Student: How does a nanobody hold on to a site where acidic and basic side chains lie among greasy and aromatic ones?

Tutor: It has to cover the nonpolar patches while finding partners for the polar groups it shields from water. That is the problem on this target, a DUF7674 domain-containing protein from Pseudomonadota. All structures and binding effects here come from computer modelling, not measurement.

Student: The target sequence is: MNQKAHRSQLIAAIKEKFPELRAEINQERGLLLYEVAVLIRFVQAKIDLGDRESVPVAYQLLNEFYMNGNLAVSSIIRDAVAEDLVLTQTKSLDRTWAFSLLPAALKAERKAWFEFMGYKPE

The starting nanobody is: QVQLQESGGGLVQAGGSLRLSCAASGYIINYQIRGWYRQAPGKEREFVAAITYYGTGAYADSVKGRFTISRDNAKNTVYLQMNSLKPEDTAVYYCAADNIARRDKDYWGQGTQVTVSS

This is the structural model for those sequences.
């Protein structure tokens, strides 16, 4: 029997992989969107710092639960990556490497979001 | 710049309904109308409901089953349908737009008063 991953499994996986986030996640307990937002802010900070080790680890965790999570889990991850993650380039900050490393399924969701919104492709 | 306008507040008897609207003018990439907060006199602002662009909603326990958040993306508008209102729902209701990946900017409306009389 193959069940889709529940939100408790997602939150446990985040806490195991990134134990430094436990306290902040616990403050958001019960609100999945904001629990996931803690990881997304962490990923954003690491992207902006050029942390090429942490970002792929976080991306793999996000992709695993996007692909295998139940509707609530996959939808929240899709939405956060597509809507909220900042991967645009500025004169002082090149985020091209972080966009390139985005897993294909999540990159496709983000491209669909940009197209739907009428934003210029990345 | 995103500018947010709330509407739909007012005075209503307990058990009644109201529908709040939050309309945004303008766009900033990666910022979306996220949801609703409320603040009663003498209390801290508290979370009420949130919604993603694709329509995934979340609710505070105190309003589950009574309030429904929704959005009309063509109008860039988010709604809060409030049913079975109670006097303890009396508050100023604020909508917010944010980017959950960033902490440096949140956009808030001016608020709309909801008063539920017994």
């Amino acid at each position: 029997m193959n069940q889709k991953a529940h939100r408790s499994q997602l939150i446990a996986a985040i806490k195991e992989k990134f134990p430094e986030l436990r306290a902040e996640i616990n403050q958001e307990r019960g609100l999945l969107l904001y629990e996931v937002a803690v990881l997304i802010r962490f990923v954003q900070a690491k992207i902006d710092l050029g942390d090429r080790e942490s970002v792929p680890v976080a991306y793999q965790l996000l992709n695993e639960f996007y692909m295998n999570g139940n509707l609530a889990v996959s939808s929240i991850i899709r939405d956060a990556v597509a809507e909220d993650l900042v991967l645009t380039q500025t004169k002082s900050l090149d985020r091209t490497w972080a966009f390139s490393l985005l897993p294909a399924a999540l990159k496709a969701e983000r491209k669909a979001w940009f197209e739907f919104m009428g934003y210029k492709p990345e | 710049q995103v500018q947010l306008q709330e509407s739909g507040g007012g005075l209503v008897q307990a058990g009644g309904s109201l529908r709040l609207s939050c309309a945004a003018s303008g766009y900033i990439i990666n910022y979306q109308i996220r949801g609703w907060y409320r603040q009663a006199p003498g209390k801290e602002r508290e979370f009420v409901a949130a919604i993603t662009y694709y329509g995934t909603g979340a609710y505070a326990d105190s309003v589950k089953g009574r309030f429904t958040i929704s959005r009309d993306n063509a109008k860039n508008t988010v709604y809060l349908q409030m049913n079975s209102l109670k006097p303890e729902d009396t508050a100023v209701y604020y909508c917010a737009a944010d980017n959950i990946a960033r902490r440096d900017k949140d956009y808030w409306g001016q608020g709309t008063q909801v008063t539920v009389s017994s």

Numbering each chain sequentially, without an antibody scheme, where do they meet?

Tutor: The binder's CDR2 lies against the target's I76, R78, D79, E83 and W113. CDR1 reaches E83 and D84, CDR3 meets A37, R41 and D84, and the framework touches L31 and Y34.

Student: Taking mutations as always the binder's, what does N30I+N99W+I100Y do?

Tutor: Predicted affinity decreases. N30 in CDR1 and N99 in CDR3 hydrogen-bond to the backbone of the target's E83 and D84 respectively, while I100 rests against A37 and D84. The mutant removes both amides and adds bulk, which may explain the loss, but its pose is too uncertain to read new contacts.

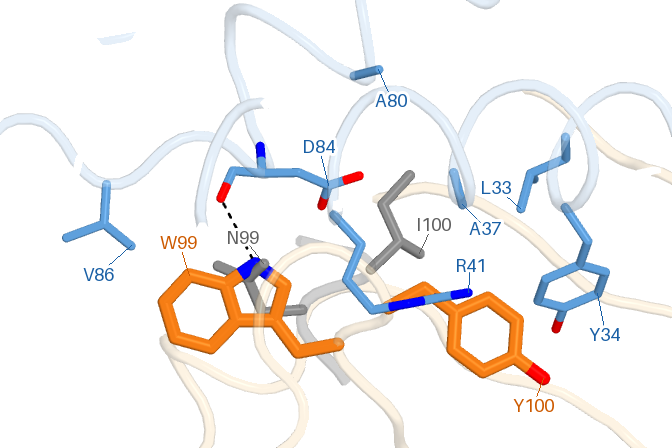
I100Y and N99W near the target's Y34, A37, R41 and D84, with old side chains gray, new ones orange and target residues blue. Throughout, dashed lines are the polar contacts of just the one model drawn; the text follows the consensus of the predictions, so the two can differ.

Student: And Y53W+T56H+I100Y?

Tutor: This also lowers predicted affinity. In CDR2, the binder's Y53 nestles among the target's E83, W113, F116 and M117, and T56 touches I76. All the replacements are larger, so crowding is plausible, though the model cannot place this mutant reliably.

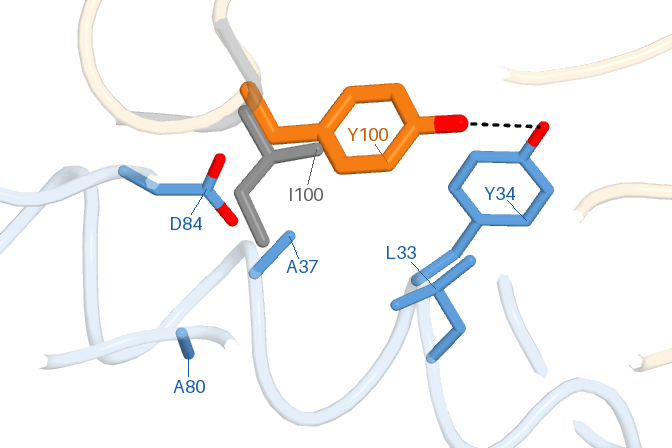
I100Y with the target's L33, Y34, A37, A80 and D84.

Student: What about N30L+Y53W+R102D?

Tutor: Predicted affinity falls sharply. Leucine cannot make N30's hydrogen bond, tryptophan enlarges position 53, and aspartate reverses the charge of a CDR3 residue lying against the target's V86. Without a dependable pose, the blame cannot be divided. The starting design remains the current lead.

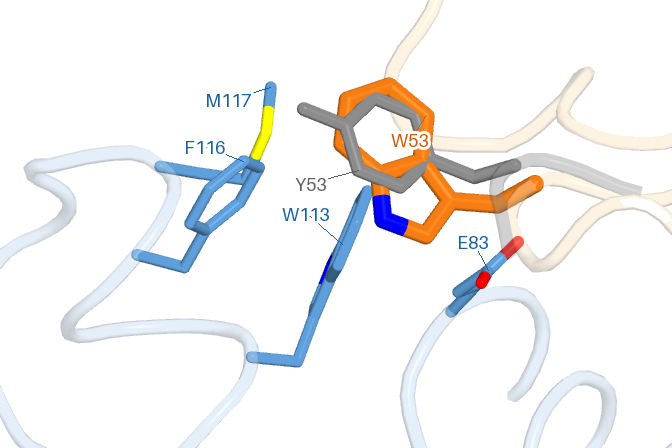
Y53W beside the target's E83, W113, F116 and M117.

Student: How does Y54R+A58E+R102E fare?

Tutor: Predicted affinity increases, and this becomes the current lead. In CDR2, A58 has no lasting contact, whereas E58 forms a salt bridge with the target's R7, lies against L31 and L32, and hydrogen-bonds to the backbone of L32 and L33. Exposed backbone NH groups are good partners for a carboxylate, so I suspect this mutation matters, though it is not isolated.

The binder's R54 keeps tyrosine's contacts with R78, D79 and W113 and adds a backbone hydrogen bond to E83, despite R78's like charge. E102 only grazes R41. The binder's T56 gains a bond to D79, while N99 lets go of D84 and A101 of Q44.

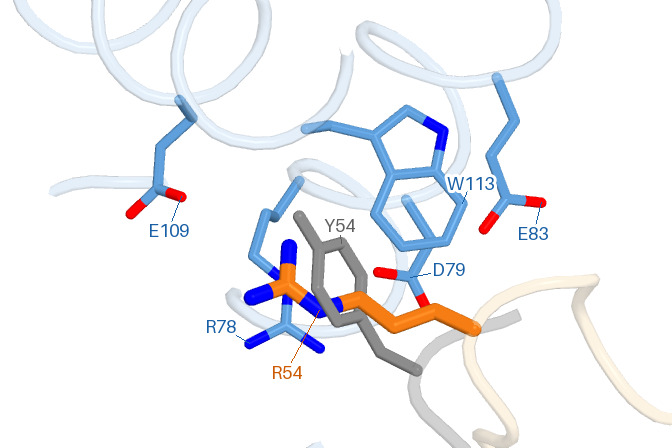
Y54R among the target's R78, D79, E83, E109 and W113.

Student: From that lead, what does Y53P+R54V give?

Tutor: A large decrease in predicted affinity. Both original residues bond to the target's E83 through their backbone and lean on W113. Proline has no backbone NH and valine is short and branched, so the loop may lose its fit. That is inference, since no reliable pose emerges.

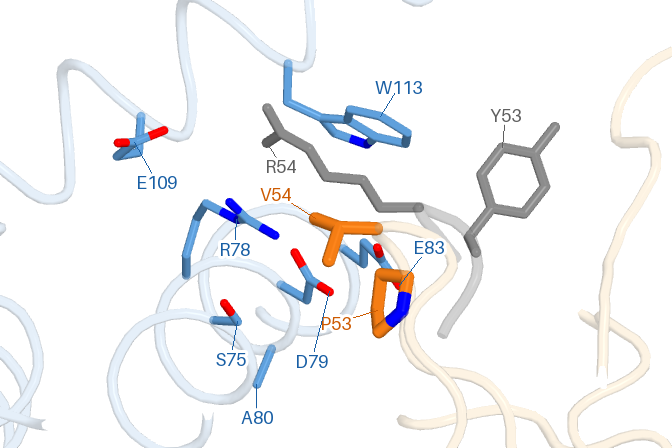
R54V and Y53P, laid onto the earlier design's pose, near the target's R78, D79, E83 and W113.

Student: And Y53F+E58N+R103V?

Tutor: Again predicted affinity drops steeply, with the pose unresolved. Phenylalanine removes only a hydroxyl, valine shortens a CDR3 side chain lying against the target's R41, and asparagine gives up the charge that pairs with R7. I suspect that lost charge, but the others may contribute.

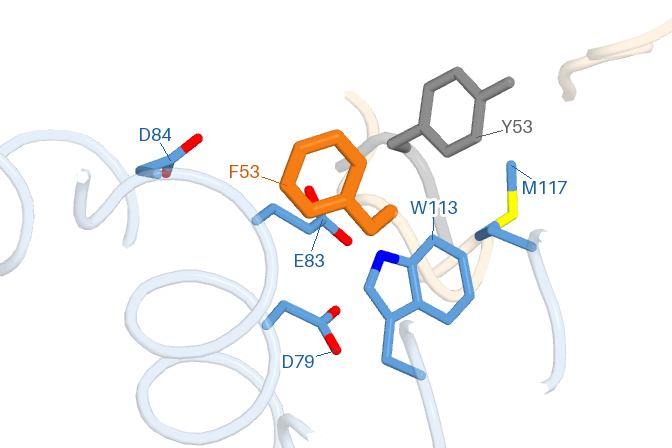
Y53F, laid onto the earlier design's pose, with the target's E83, W113 and M117.

Student: What happens with R34Y+A101V?

Tutor: Predicted affinity goes down. The binder's R34, in CDR1, trades a salt bridge with the target's D84 for no persistent contact. V101 in CDR3 merely brushes R41 and D84, as alanine does. The binder's I33 reaches the target's Y34 and R54 pairs with E109, but Y53 loses its close fit against E83, and T56 leaves I76. Those losses may outweigh the gains.

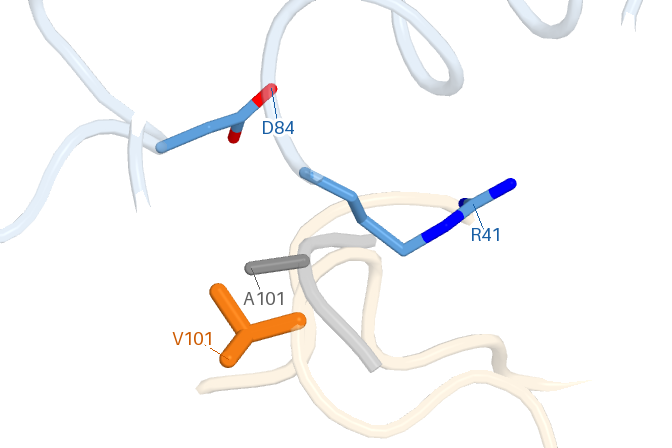
A101V near the target's R41 and D84.

Student: What about T52S+T56N?

Tutor: The decrease in predicted affinity is large. Both CDR2 threonines hydrogen-bond to the target's D79, with T52 also pressing against it and T56 against I76. Serine and asparagine can donate hydrogen bonds too, so threonine's branched shape may matter, although this mutant's placement is uncertain.

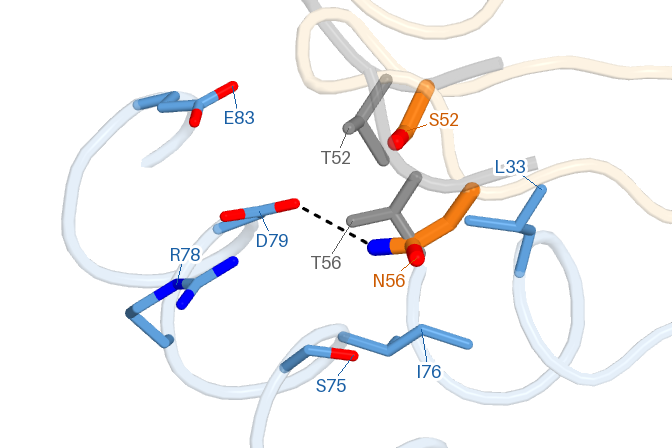
T56N and T52S around the target's I76, R78 and D79.

Student: And R34M+R54S+A101S?

Tutor: Predicted affinity decreases greatly. M34 and S101 hold no lasting contact. S54 hydrogen-bonds to the target's D79 and E83 and still touches W113, but no longer lies along R78 and D79. Y53 again loosens from E83 and T56 from I76, while the binder's I33 and E58 gain contact around the target's L33. New hydrogen bonds apparently do not repay the lost packing.

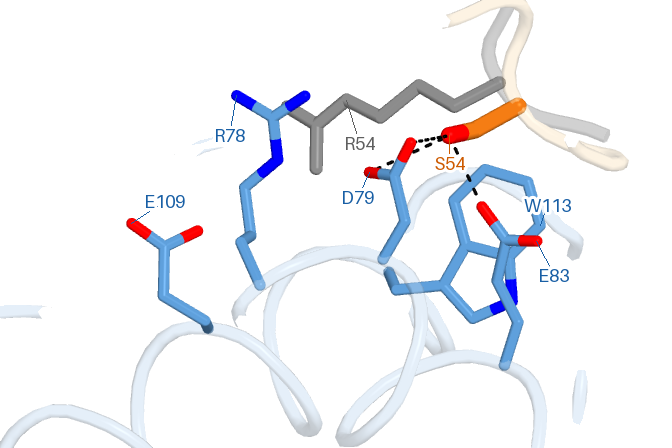
R54S with the target's R78, D79, E83 and W113.

Student: How does R54M+I100H compare?

Tutor: Predicted affinity is essentially unchanged, so the current lead stays. M54 covers the target's R78, D79 and W113 much as arginine does, and keeps the backbone bond to E83. H100 leaves A37, stays against D84 and makes a backbone bond with R41. The binder's R34 loses its salt bridge. Unless these effects cancel, length may matter more than charge at 54.

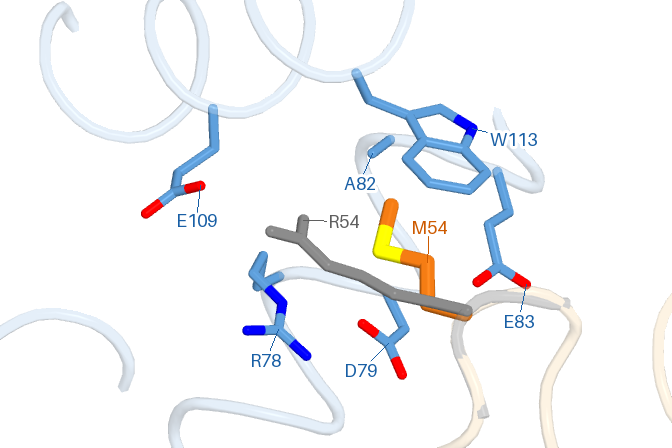
R54M among the target's R78, D79, E83 and W113.

Student: What does Q32P+R54S+A101S do?

Tutor: It decreases predicted affinity. Q32 in CDR1 has no stable contact in the current lead, and proline only skims the target's E83 and D84. S101 just grazes R41. S54 gives up arginine's packing and backbone bond for faint contact with D79 and E83, again suggesting that serine is too short.

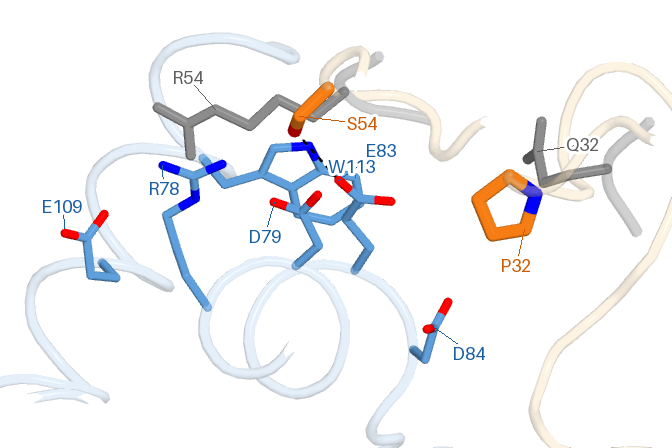
R54S and Q32P near the target's D79, E83, D84 and W113.

Student: And Q32N+Y53L+A101G?

Tutor: Predicted affinity rises, making this the current lead. Unlike glutamine, the shorter N32 hydrogen-bonds to the target's D84 and the backbone of E83. L53 loses M117 but keeps the backbone bond to E83 and the fit against E83 and W113, so a ring seems dispensable. G101 hardly touches R41.

Elsewhere, the binder's R54 pairs with E109, I33 meets L33, and D98 bonds to Y34. T56 leaves I76, and R34's salt bridge goes again, suggesting it is not essential. No single mutation can take the credit.

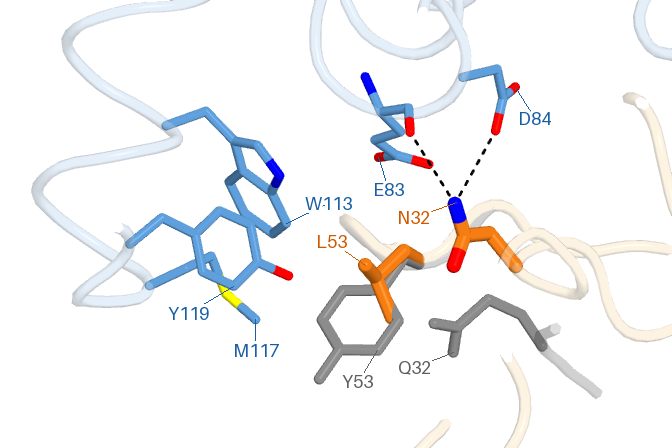
Y53L and Q32N with the target's E83, D84, W113 and M117.

Student: What about D98W+D106P?

Tutor: Here predicted affinity increases, and the mutant takes over as the current lead. The contacts do not explain it well. In CDR3, W98 only brushes the target's Y34, to which aspartate hydrogen-bonds, and position 106 has no lasting contact either way. The binder's T56 regains I76 while A50 leaves Y34. Perhaps the loop is better shaped, or shedding negative charge helps near an acidic site.

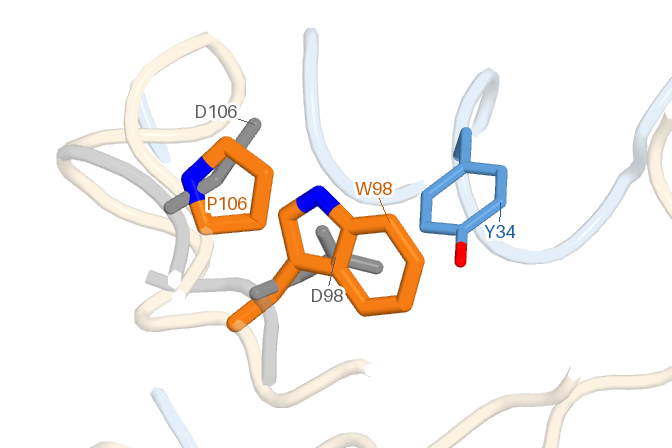
D98W and D106P with the target's Y34.

Student: How does R54Y+R103Y fare?

Tutor: Predicted affinity falls a long way. Y54 keeps arginine's packing and backbone bond but cannot form its salt bridge with the target's E109. R103, which in this lead pairs with E28 and lies against Y34, becomes a tyrosine that hydrogen-bonds to E28 and R41 and also reaches A37. The added contacts apparently cannot replace the charge pairs.

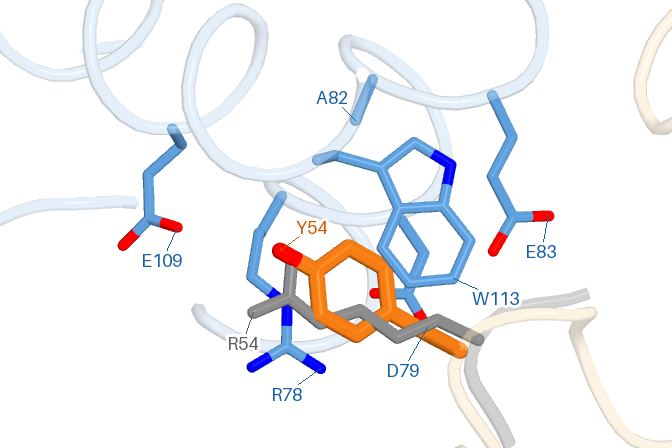
R54Y among the target's R78, D79, E109 and W113.

Student: And T52Y+R103K?

Tutor: There is a large drop in predicted affinity. Y52 spreads across the target's L33, D79, A80, E83 and D84, exchanging threonine's hydrogen bond to D79 for one to D84. K103 keeps the positive charge yet holds neither E28 nor Y34. Either the lost D79 bond or the missing guanidinium could be responsible.

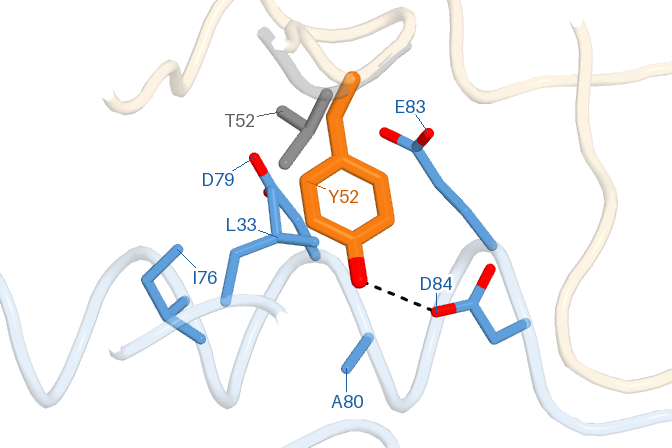
T52Y near the target's L33, D79, A80, E83 and D84.

Student: What does L53S+I100L give?

Tutor: Predicted affinity decreases markedly. S53 hydrogen-bonds to the target's E83 and W113 and touches M117, but loses leucine's snug contact with the first two. L100 keeps A37 and the backbone bond with R41, shifting from I40 and D84 toward L33 and Y34. The binder's N32 and R54 gain contact with W113 and F116 but lose their bonds to D84 and E109, and I33 leaves L33. Side-chain shape seems to affect the neighbors too.

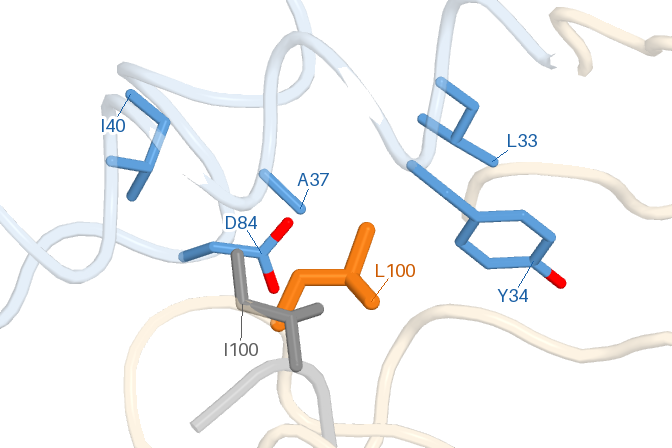
I100L with the target's L33, Y34, A37, I40 and D84.

Student: Which design is best overall?

Tutor: The one carrying Q32N+Y53L+Y54R+A58E+D98W+A101G+R102E+D106P. Its predicted affinity is far above the start's, and its interface is modelled with confidence.

Its sequence is: QVQLQESGGGLVQAGGSLRLSCAASGYIINYNIRGWYRQAPGKEREFVAAITLRGTGEYADSVKGRFTISRDNAKNTVYLQMNSLKPEDTAVYYCAAWNIGERDKPYWGQGTQVTVSS

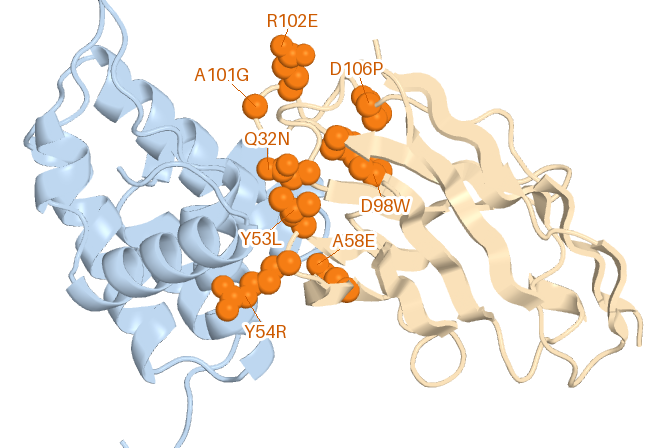
The whole final complex, with the target pale blue, the binder pale orange and side chains that differ from the start as orange spheres.

Student: So what does this target want from a binder?

Tutor: Since the mutations come in groups, each preference is an inference. The predictions favor an interface centered on CDR2: threonines at 52 and 56 bonding to the target's D79, leucine at 53 against E83 and W113, and a long side chain at 54, with arginine able to reach E109. They favor glutamate at 58 for R7 and the backbone of L32 and L33.

Around that core, they favor asparagine at 32 for E83 and D84, isoleucine at 100 against A37 and I40, and arginine at 103 for E28. They disfavor tryptophan, proline or serine at 53, short side chains at 54, tyrosine at 100, and replacing the threonines or R103, even with close chemical relatives.